# Varying a minibinder against the Intersectin-1 PH domain

A loop phenylalanine marks this site on the PH domain of human Intersectin-1, offering an aromatic ring where a largely hydrophobic strand surface gives way to acidic loop residues. A 72-residue minibinder was modelled against the site, and each trial altered the running best. All structures and binding outcomes described here were computed, and none was measured.

Target sequence: KFLHSGKLYKAKSNKELYGFLFNDFLLLTQITKPLGSSGTDKVFSPKSNLQYKMYKTPIFLNEVLVKLPTDPSGDEPIFHISHIDRVYTLRAESINERTAWVQKIKAASE

Starting binder: SSAIFRSLIRVMRLRRRYFRSLKALETLRTEGDSSSFRQFANAFRDFIRKTRNRLMREIRRFRALIRRARSQ

Computed backbone of the complex, before any changes:
């Protein structure tokens, strides 16, 4: 089941990603060619004519822990996905979006 | 004996990933729009194929370890 999607960024390189969260896996993608766009009304609805390329491999949620940075004084919307293959350090578009990502990933990974 | 145990754990982990990846592909088919599905489905099939290949290789390694242990 599709749960959430949105822009994410690699915190270090600022590379733009687009995440698609499902109940048992997270798919990170890169937008390669923005073509003319219009919204759709489907549940899983990236914009029409956008091209996505998978970034790395699918992230199965039974293999991850999601964490906030240890320094709470920072106001950047950064979080970590610790997967057995690698750690992803990501920046959401806002503190509210970080909260949504972290809460939904934690709930799905339990 | 330790090598056998580690190999078995890798087999079990790869088998779980393989079956979860098949389920995830079906989720993409039922939830995605057609253009995004085509992009994701191809990449997912590649991941599934690679995971199956790794699983088969690890199964062969496990069987060889068992045969070596039996012959000694």
């Amino acid at each position: 089941k599709f749960l959430h999607s949105g822009k994410l960024y690699k915190a270090k390189s600022n590379k733009e990603l687009y995440g698609f969260l499902f109940n048992d896996f997270l798919l990170l993608t890169q937008i390669t060619k923005p073509l003319g766009s219009s919204g759709t009304d489907k549940v899983f609805s990236p914009k029409s004519n956008l091209q996505y390329k998978m970034y790395k491999t699918p992230i199965f949620l039974n293999e991850v822990l999601v964490k906030l940075p240890t320094d709470p004084s920072g106001d950047e919307p950064i979080f970590h996905i610790s997967h057995i293959d690698r750690v992803y350090t990501l920046r959401a578009e806002s503190i509210n979006e970080r909260t949504a990502w972290v809460q939904k990933i934690k709930a799905a990974s339990e | 004996s330790s090598a056998i145990f580690r190999s078995l754990i890798r087999v079990m982990r790869l088998r779980r990933r393989y079956f979860r990846s098949l389920k995830a592909l079906e989720t993409l088919r039922t939830e995605g729009d057609s253009s995004s599905f085509r992009q994701f489905a191809n990449a997912f099939r590649d991941f599934i194929r690679k995971t199956r290949n790794r699983l088969m290789r690890e199964i062969r390694r496990f069987r060889a370890l068992i045969r070596r242990a039996r012959s000694q």

At the start, binder helix 1 laid A24, T27 and L28 over the patch formed by target F22 and F25, while its R17 paired with target E63 and D85. Helix 2 presented F40, F44 and F47 to a surface running from target F20 and Y52 to P58 and F60.

## Trial 1: S36I

S36I was likely a slight improvement. On helix 2, serine had only grazed target Y52, whereas isoleucine rested against target F20. A larger nonpolar side chain plausibly covered this aromatic patch better. The substitution was kept.

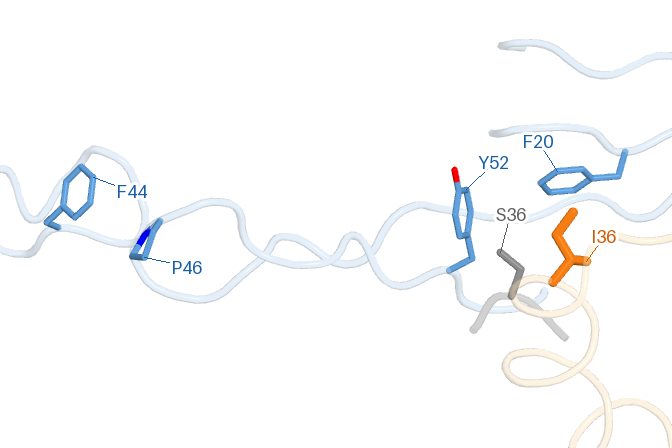
Binder S36I, with the old side chain in gray, the new one in orange and target F20, F44, P46 and Y52 in blue. The close-ups each come from a single predicted structure, whose polar contacts are dashed; the text counts only contacts that most of the models share.

## Trial 2: R17N + R20Q + F47Y

Relative to the running best, R17N + R20Q + F47Y was predicted to be detrimental to binding. The two helix 1 arginines gave up salt bridges to target D85 and E63. Binder N17 hardly reached the target, Q20 stayed against target F60, and Y47 exchanged target F60 for M54.

The binder shifted, and its R13 and R16 took over the acidic partners, apparently without making up the loss. No single substitution could be blamed, and none was kept.

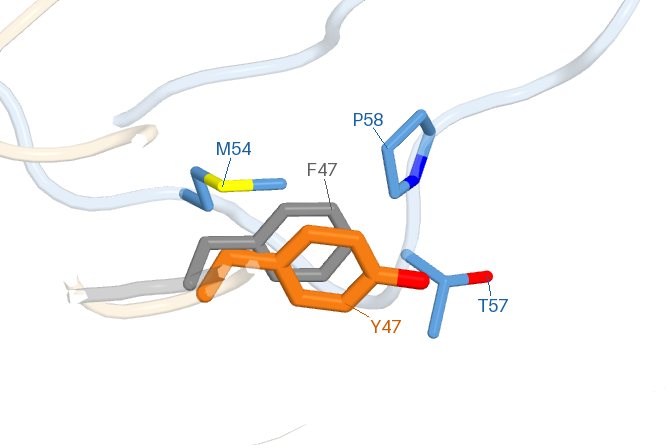
F47Y beside target M54, T57 and P58, with the old binder laid onto the new pose.

## Trial 3: F47Y

F47Y, applied alone, yielded a binder predicted to be about equivalent to the running best. Tyrosine lay against target T57, P58 and F60, as phenylalanine had. The ring seemed to do the same job, and the added hydroxyl found no evident partner. The running best retained F47.

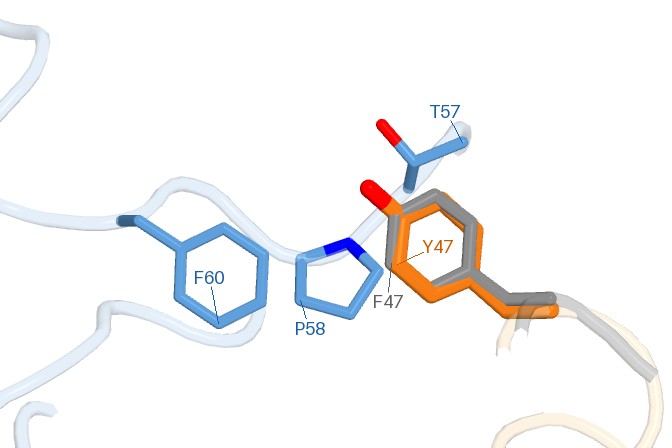
F47Y with target T57, P58 and F60.

## Trial 4: R20L + F40L + F44L

The binder next received R20L + F40L + F44L, and the computed outcome was a large improvement. Binder L20 kept the contact with target F60 but lost the salt bridge to E63, which binder R16 picked up. On helix 2, F40 had touched target L27, T29, Y52, K53 and M54, while L40 met F20. Position 44 traded target F25 for M54 and held on to P58.

Binder A24 also gained target F60, and binder L28 gained target L27. Leucines may have let the helices settle more comfortably than bulky rings had, although their separate contributions were not resolved. All three were carried forward.

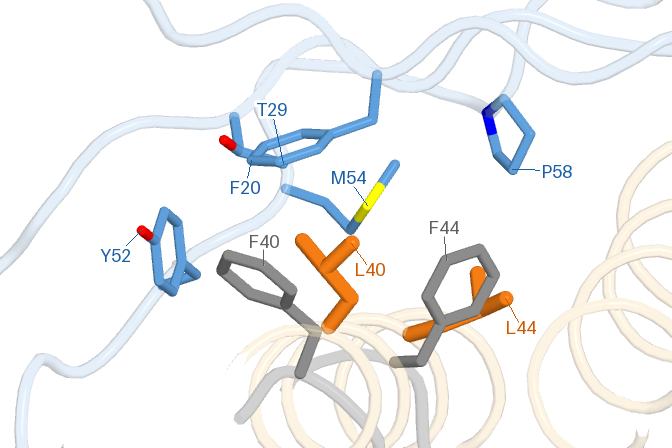
F40L + F44L near target F20, T29, Y52, M54 and P58, with the old binder laid onto the new pose.

## Trial 5: R17N + L20Q + F47Y

The predicted change in binding for R17N + L20Q + F47Y was a slight increase. Binder N17 replaced the salt bridge to target D85 with a hydrogen bond. Q20 stayed on target F60 and added a hydrogen bond to E63, while Y47 formed one to the backbone of target T57.

These same three residues had fared worse in trial 2, when the binder had phenylalanines at 40 and 44 and the comparison was against R20. The leucines on helix 2 may have positioned the polar groups better, and hydrogen bonds depend strongly on geometry. This variant became the running best.

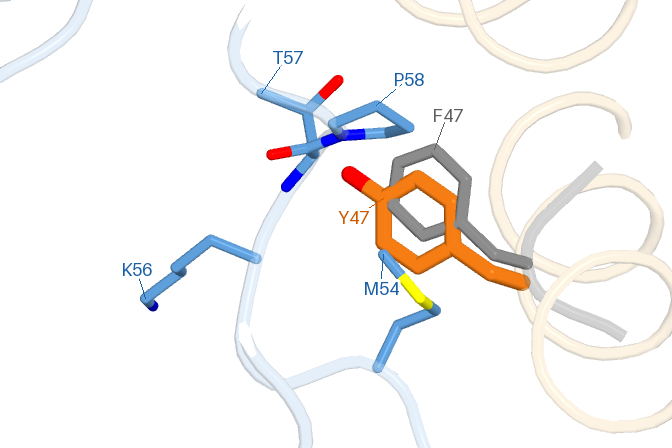
F47Y with target M54, K56, T57 and P58.

## Trial 6: Q20D + K23M + I36L

With Q20D + K23M + I36L, binding was expected to stay flat. Binder D20 put a negative charge near target E63, where glutamine had made a hydrogen bond. M23 on helix 1 preserved lysine's contact with target F60, and L36 covered target F20 and Y52 as isoleucine had. The like charges looked unfavorable, and the contacts did not explain why no net cost appeared. The set was not adopted.

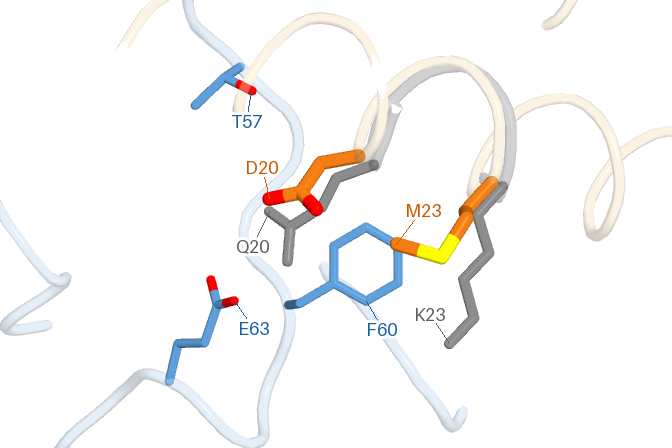
Q20D + K23M beside target T57, F60 and E63.

## Trial 7: E31M + I36L + F37Y

E31M + I36L + F37Y was likely a wash. On helix 1, M31 still lay against target K1, F2 and F22 but lacked glutamate's hydrogen bonds to the target backbone. Binder L36 again matched isoleucine's contacts, and the ring at 37 moved from target F2 to F22. Similar nonpolar coverage may have been enough here. The running best was unchanged.

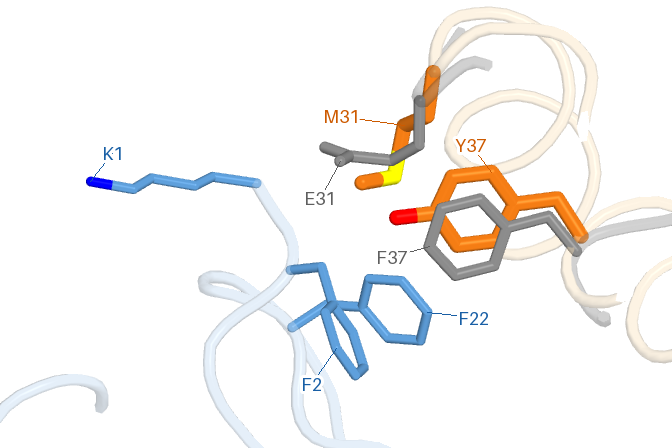
E31M + F37Y with target K1, F2 and F22.

## Trial 8: L28V

Compared with the running best, L28V was predicted to be slightly beneficial for binding. Leucine on helix 1 had touched only target F22, while valine touched both F22 and F25. Binder L44 also exchanged target P58 for L27. The shorter side chain perhaps fitted more neatly against the two rings, and it was kept.

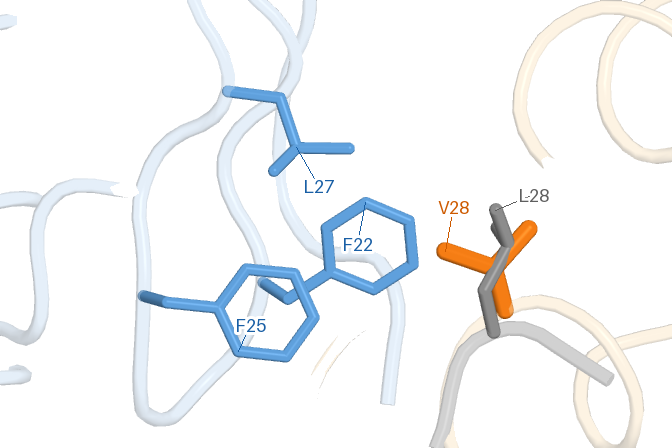
L28V near target F22, F25 and L27.

## Trial 9: I4V + K23M + Y47L

I4V + K23M + Y47L gave a binder with about the same modelled affinity as the running best. Position 4 had no lasting target contact with either side chain, and M23 again stayed on target F60. Binder L47 retained target M54 and T57 but lost K56, P58 and the backbone hydrogen bond.

New contacts from binder A43 to target M54 and from binder L44 to target P58 may have compensated. Tyrosine's hydrogen bond thus appeared dispensable, but nothing was carried forward.

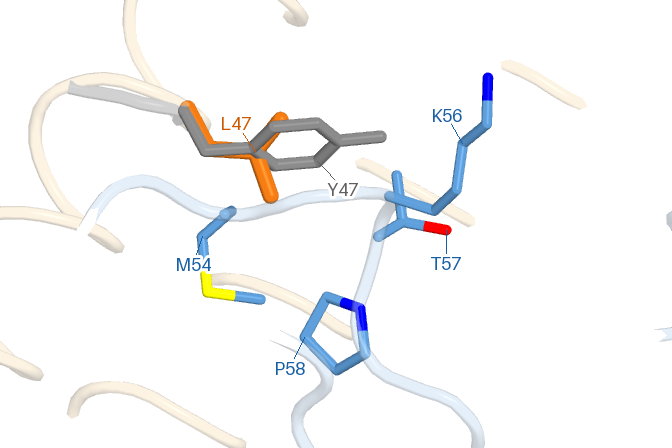
Y47L with target M54, K56, T57 and P58.

## Trial 10: R16I + T27Y + E31V

When R16I + T27Y + E31V was introduced on helix 1, the computed outcome was essentially no change. I16 abandoned arginine's salt bridge to target D85, and V31 withdrew from target K1 and F2, keeping F22. Meanwhile, binder Y27 reached beyond target F25 to F22 and K1, hydrogen bonding to the K1 backbone. The tyrosine seemed to cover ground that position 31 had vacated. The running best stood.

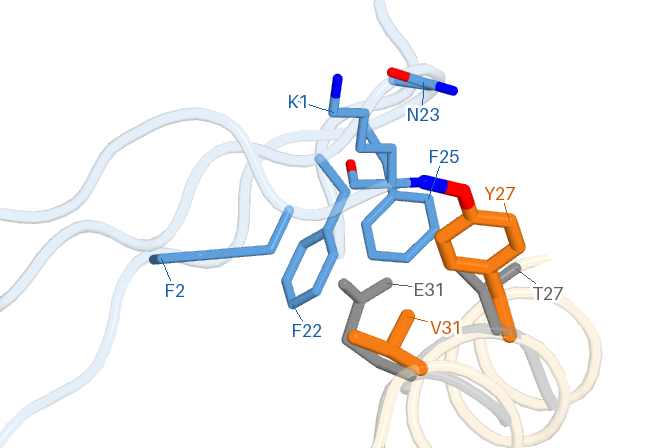
T27Y + E31V beside target K1, F2, F22, N23 and F25.

## Trial 11: K23N + L40F + L44V

For K23N + L40F + L44V, the prediction was a large decrease in binding. Binder N23 only brushed target F60, and V44 scarcely reached target L27 and M54, against which leucine had been seated. Binder F40 kept target F20 and added Y52.

Shortening two side chains while enlarging a third may have left the interface uneven, though the trial did not isolate a cause. The substitutions were discarded.

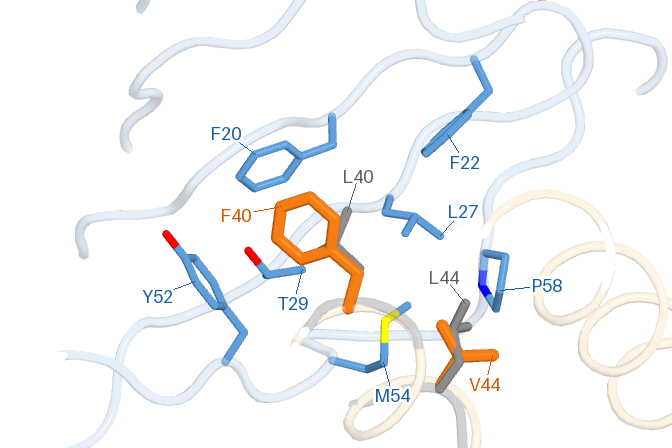
L40F + L44V with target F20, F22, L27, T29, Y52, M54 and P58.

## Trial 12: E31W

With E31W in place, predicted binding stayed level. Tryptophan met target K1, F2 and F22, as glutamate had, without the hydrogen bond to the F2 backbone. This position evidently had room for a large ring but drew no net benefit from it. The binder kept E31.

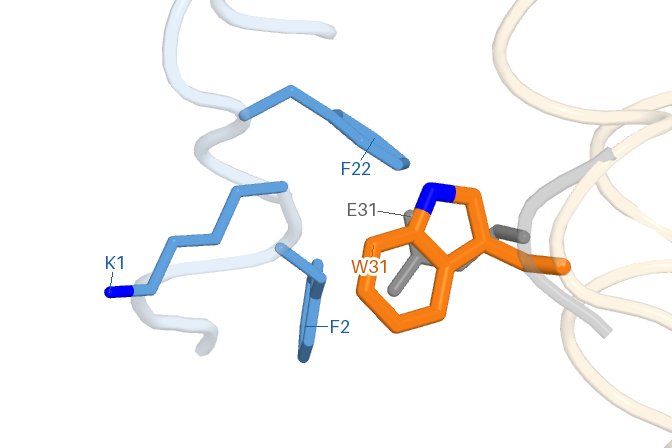
E31W near target K1, F2 and F22.

## Trial 13: V28W + Q39V + L40V

V28W + Q39V + L40V was likely a major setback. Binder W28 spread from target F22 and F25 onto K1 and F2, while binder E31 lost its contact with target K1 and its backbone hydrogen bond. On helix 2, V39 still touched target Y52 and V40 still touched target F20.

Tryptophan may have crowded a spot suited to valine, and the two new valines, which favor helices less, may have strained helix 2. These possibilities could not be separated, and the variant was dropped.

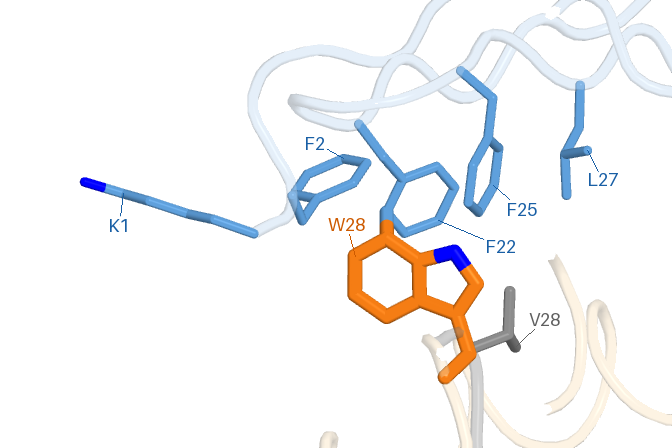
V28W with target K1, F2, F22, F25 and L27.

## Trial 14: E31F

Relative to the running best, E31F was predicted to be neutral for binding. Like tryptophan, phenylalanine preserved the contacts with target K1, F2 and F22 and gave up the backbone hydrogen bond. Extra nonpolar surface may have roughly balanced that loss. E31 remained.

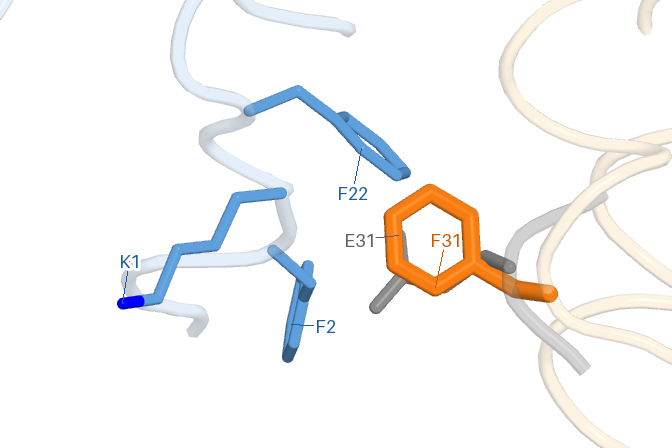
E31F beside target K1, F2 and F22.

## The best design and what the predictions favored

The best design was the variant from trial 8, which was predicted to bind far better than the start. It carried R17N + R20Q + L28V + S36I + F40L + F44L + F47Y.

Final binder: SSAIFRSLIRVMRLRRNYFQSLKALETVRTEGDSSIFRQLANALRDYIRKTRNRLMREIRRFRALIRRARSQ

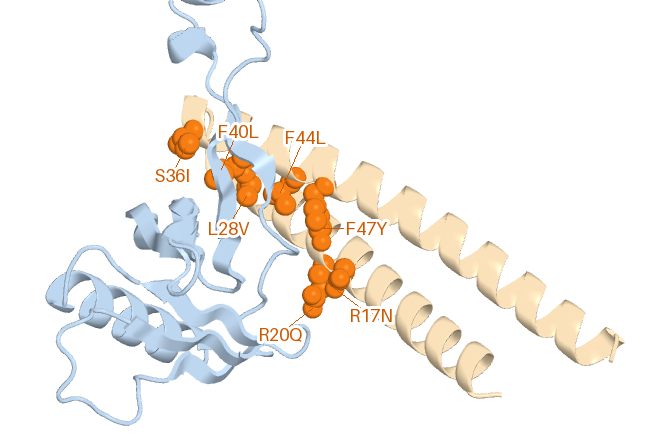
The final complex, with the target in pale blue, the binder in pale orange and side chains that differ from the start as orange spheres.

The predictions favored medium-sized aliphatic side chains against the target's strands. Binder V28 sat on target F22 and F25, binder I36 and L40 on target F20, and binder L44 on target L27 and M54. Toward the loops, binder K23 and A24 covered target F60, and position 47 lay along target M54 and T57, where leucine was tolerated in place of tyrosine.

The target's acidic D85 and E63 were met by hydrogen bonds from binder N17 and Q20, with binder R13 and R16 adding salt bridges to D85. Those amides, together with Y47, were favored only after the leucines were in place. Binder position 31 accepted varied side chains without a predicted gain.

The combinations to avoid were those that reshaped the hydrophobic core. Both large predicted losses included an aromatic ring at binder position 28 or 40 alongside a leucine shortened to valine at 40 or 44.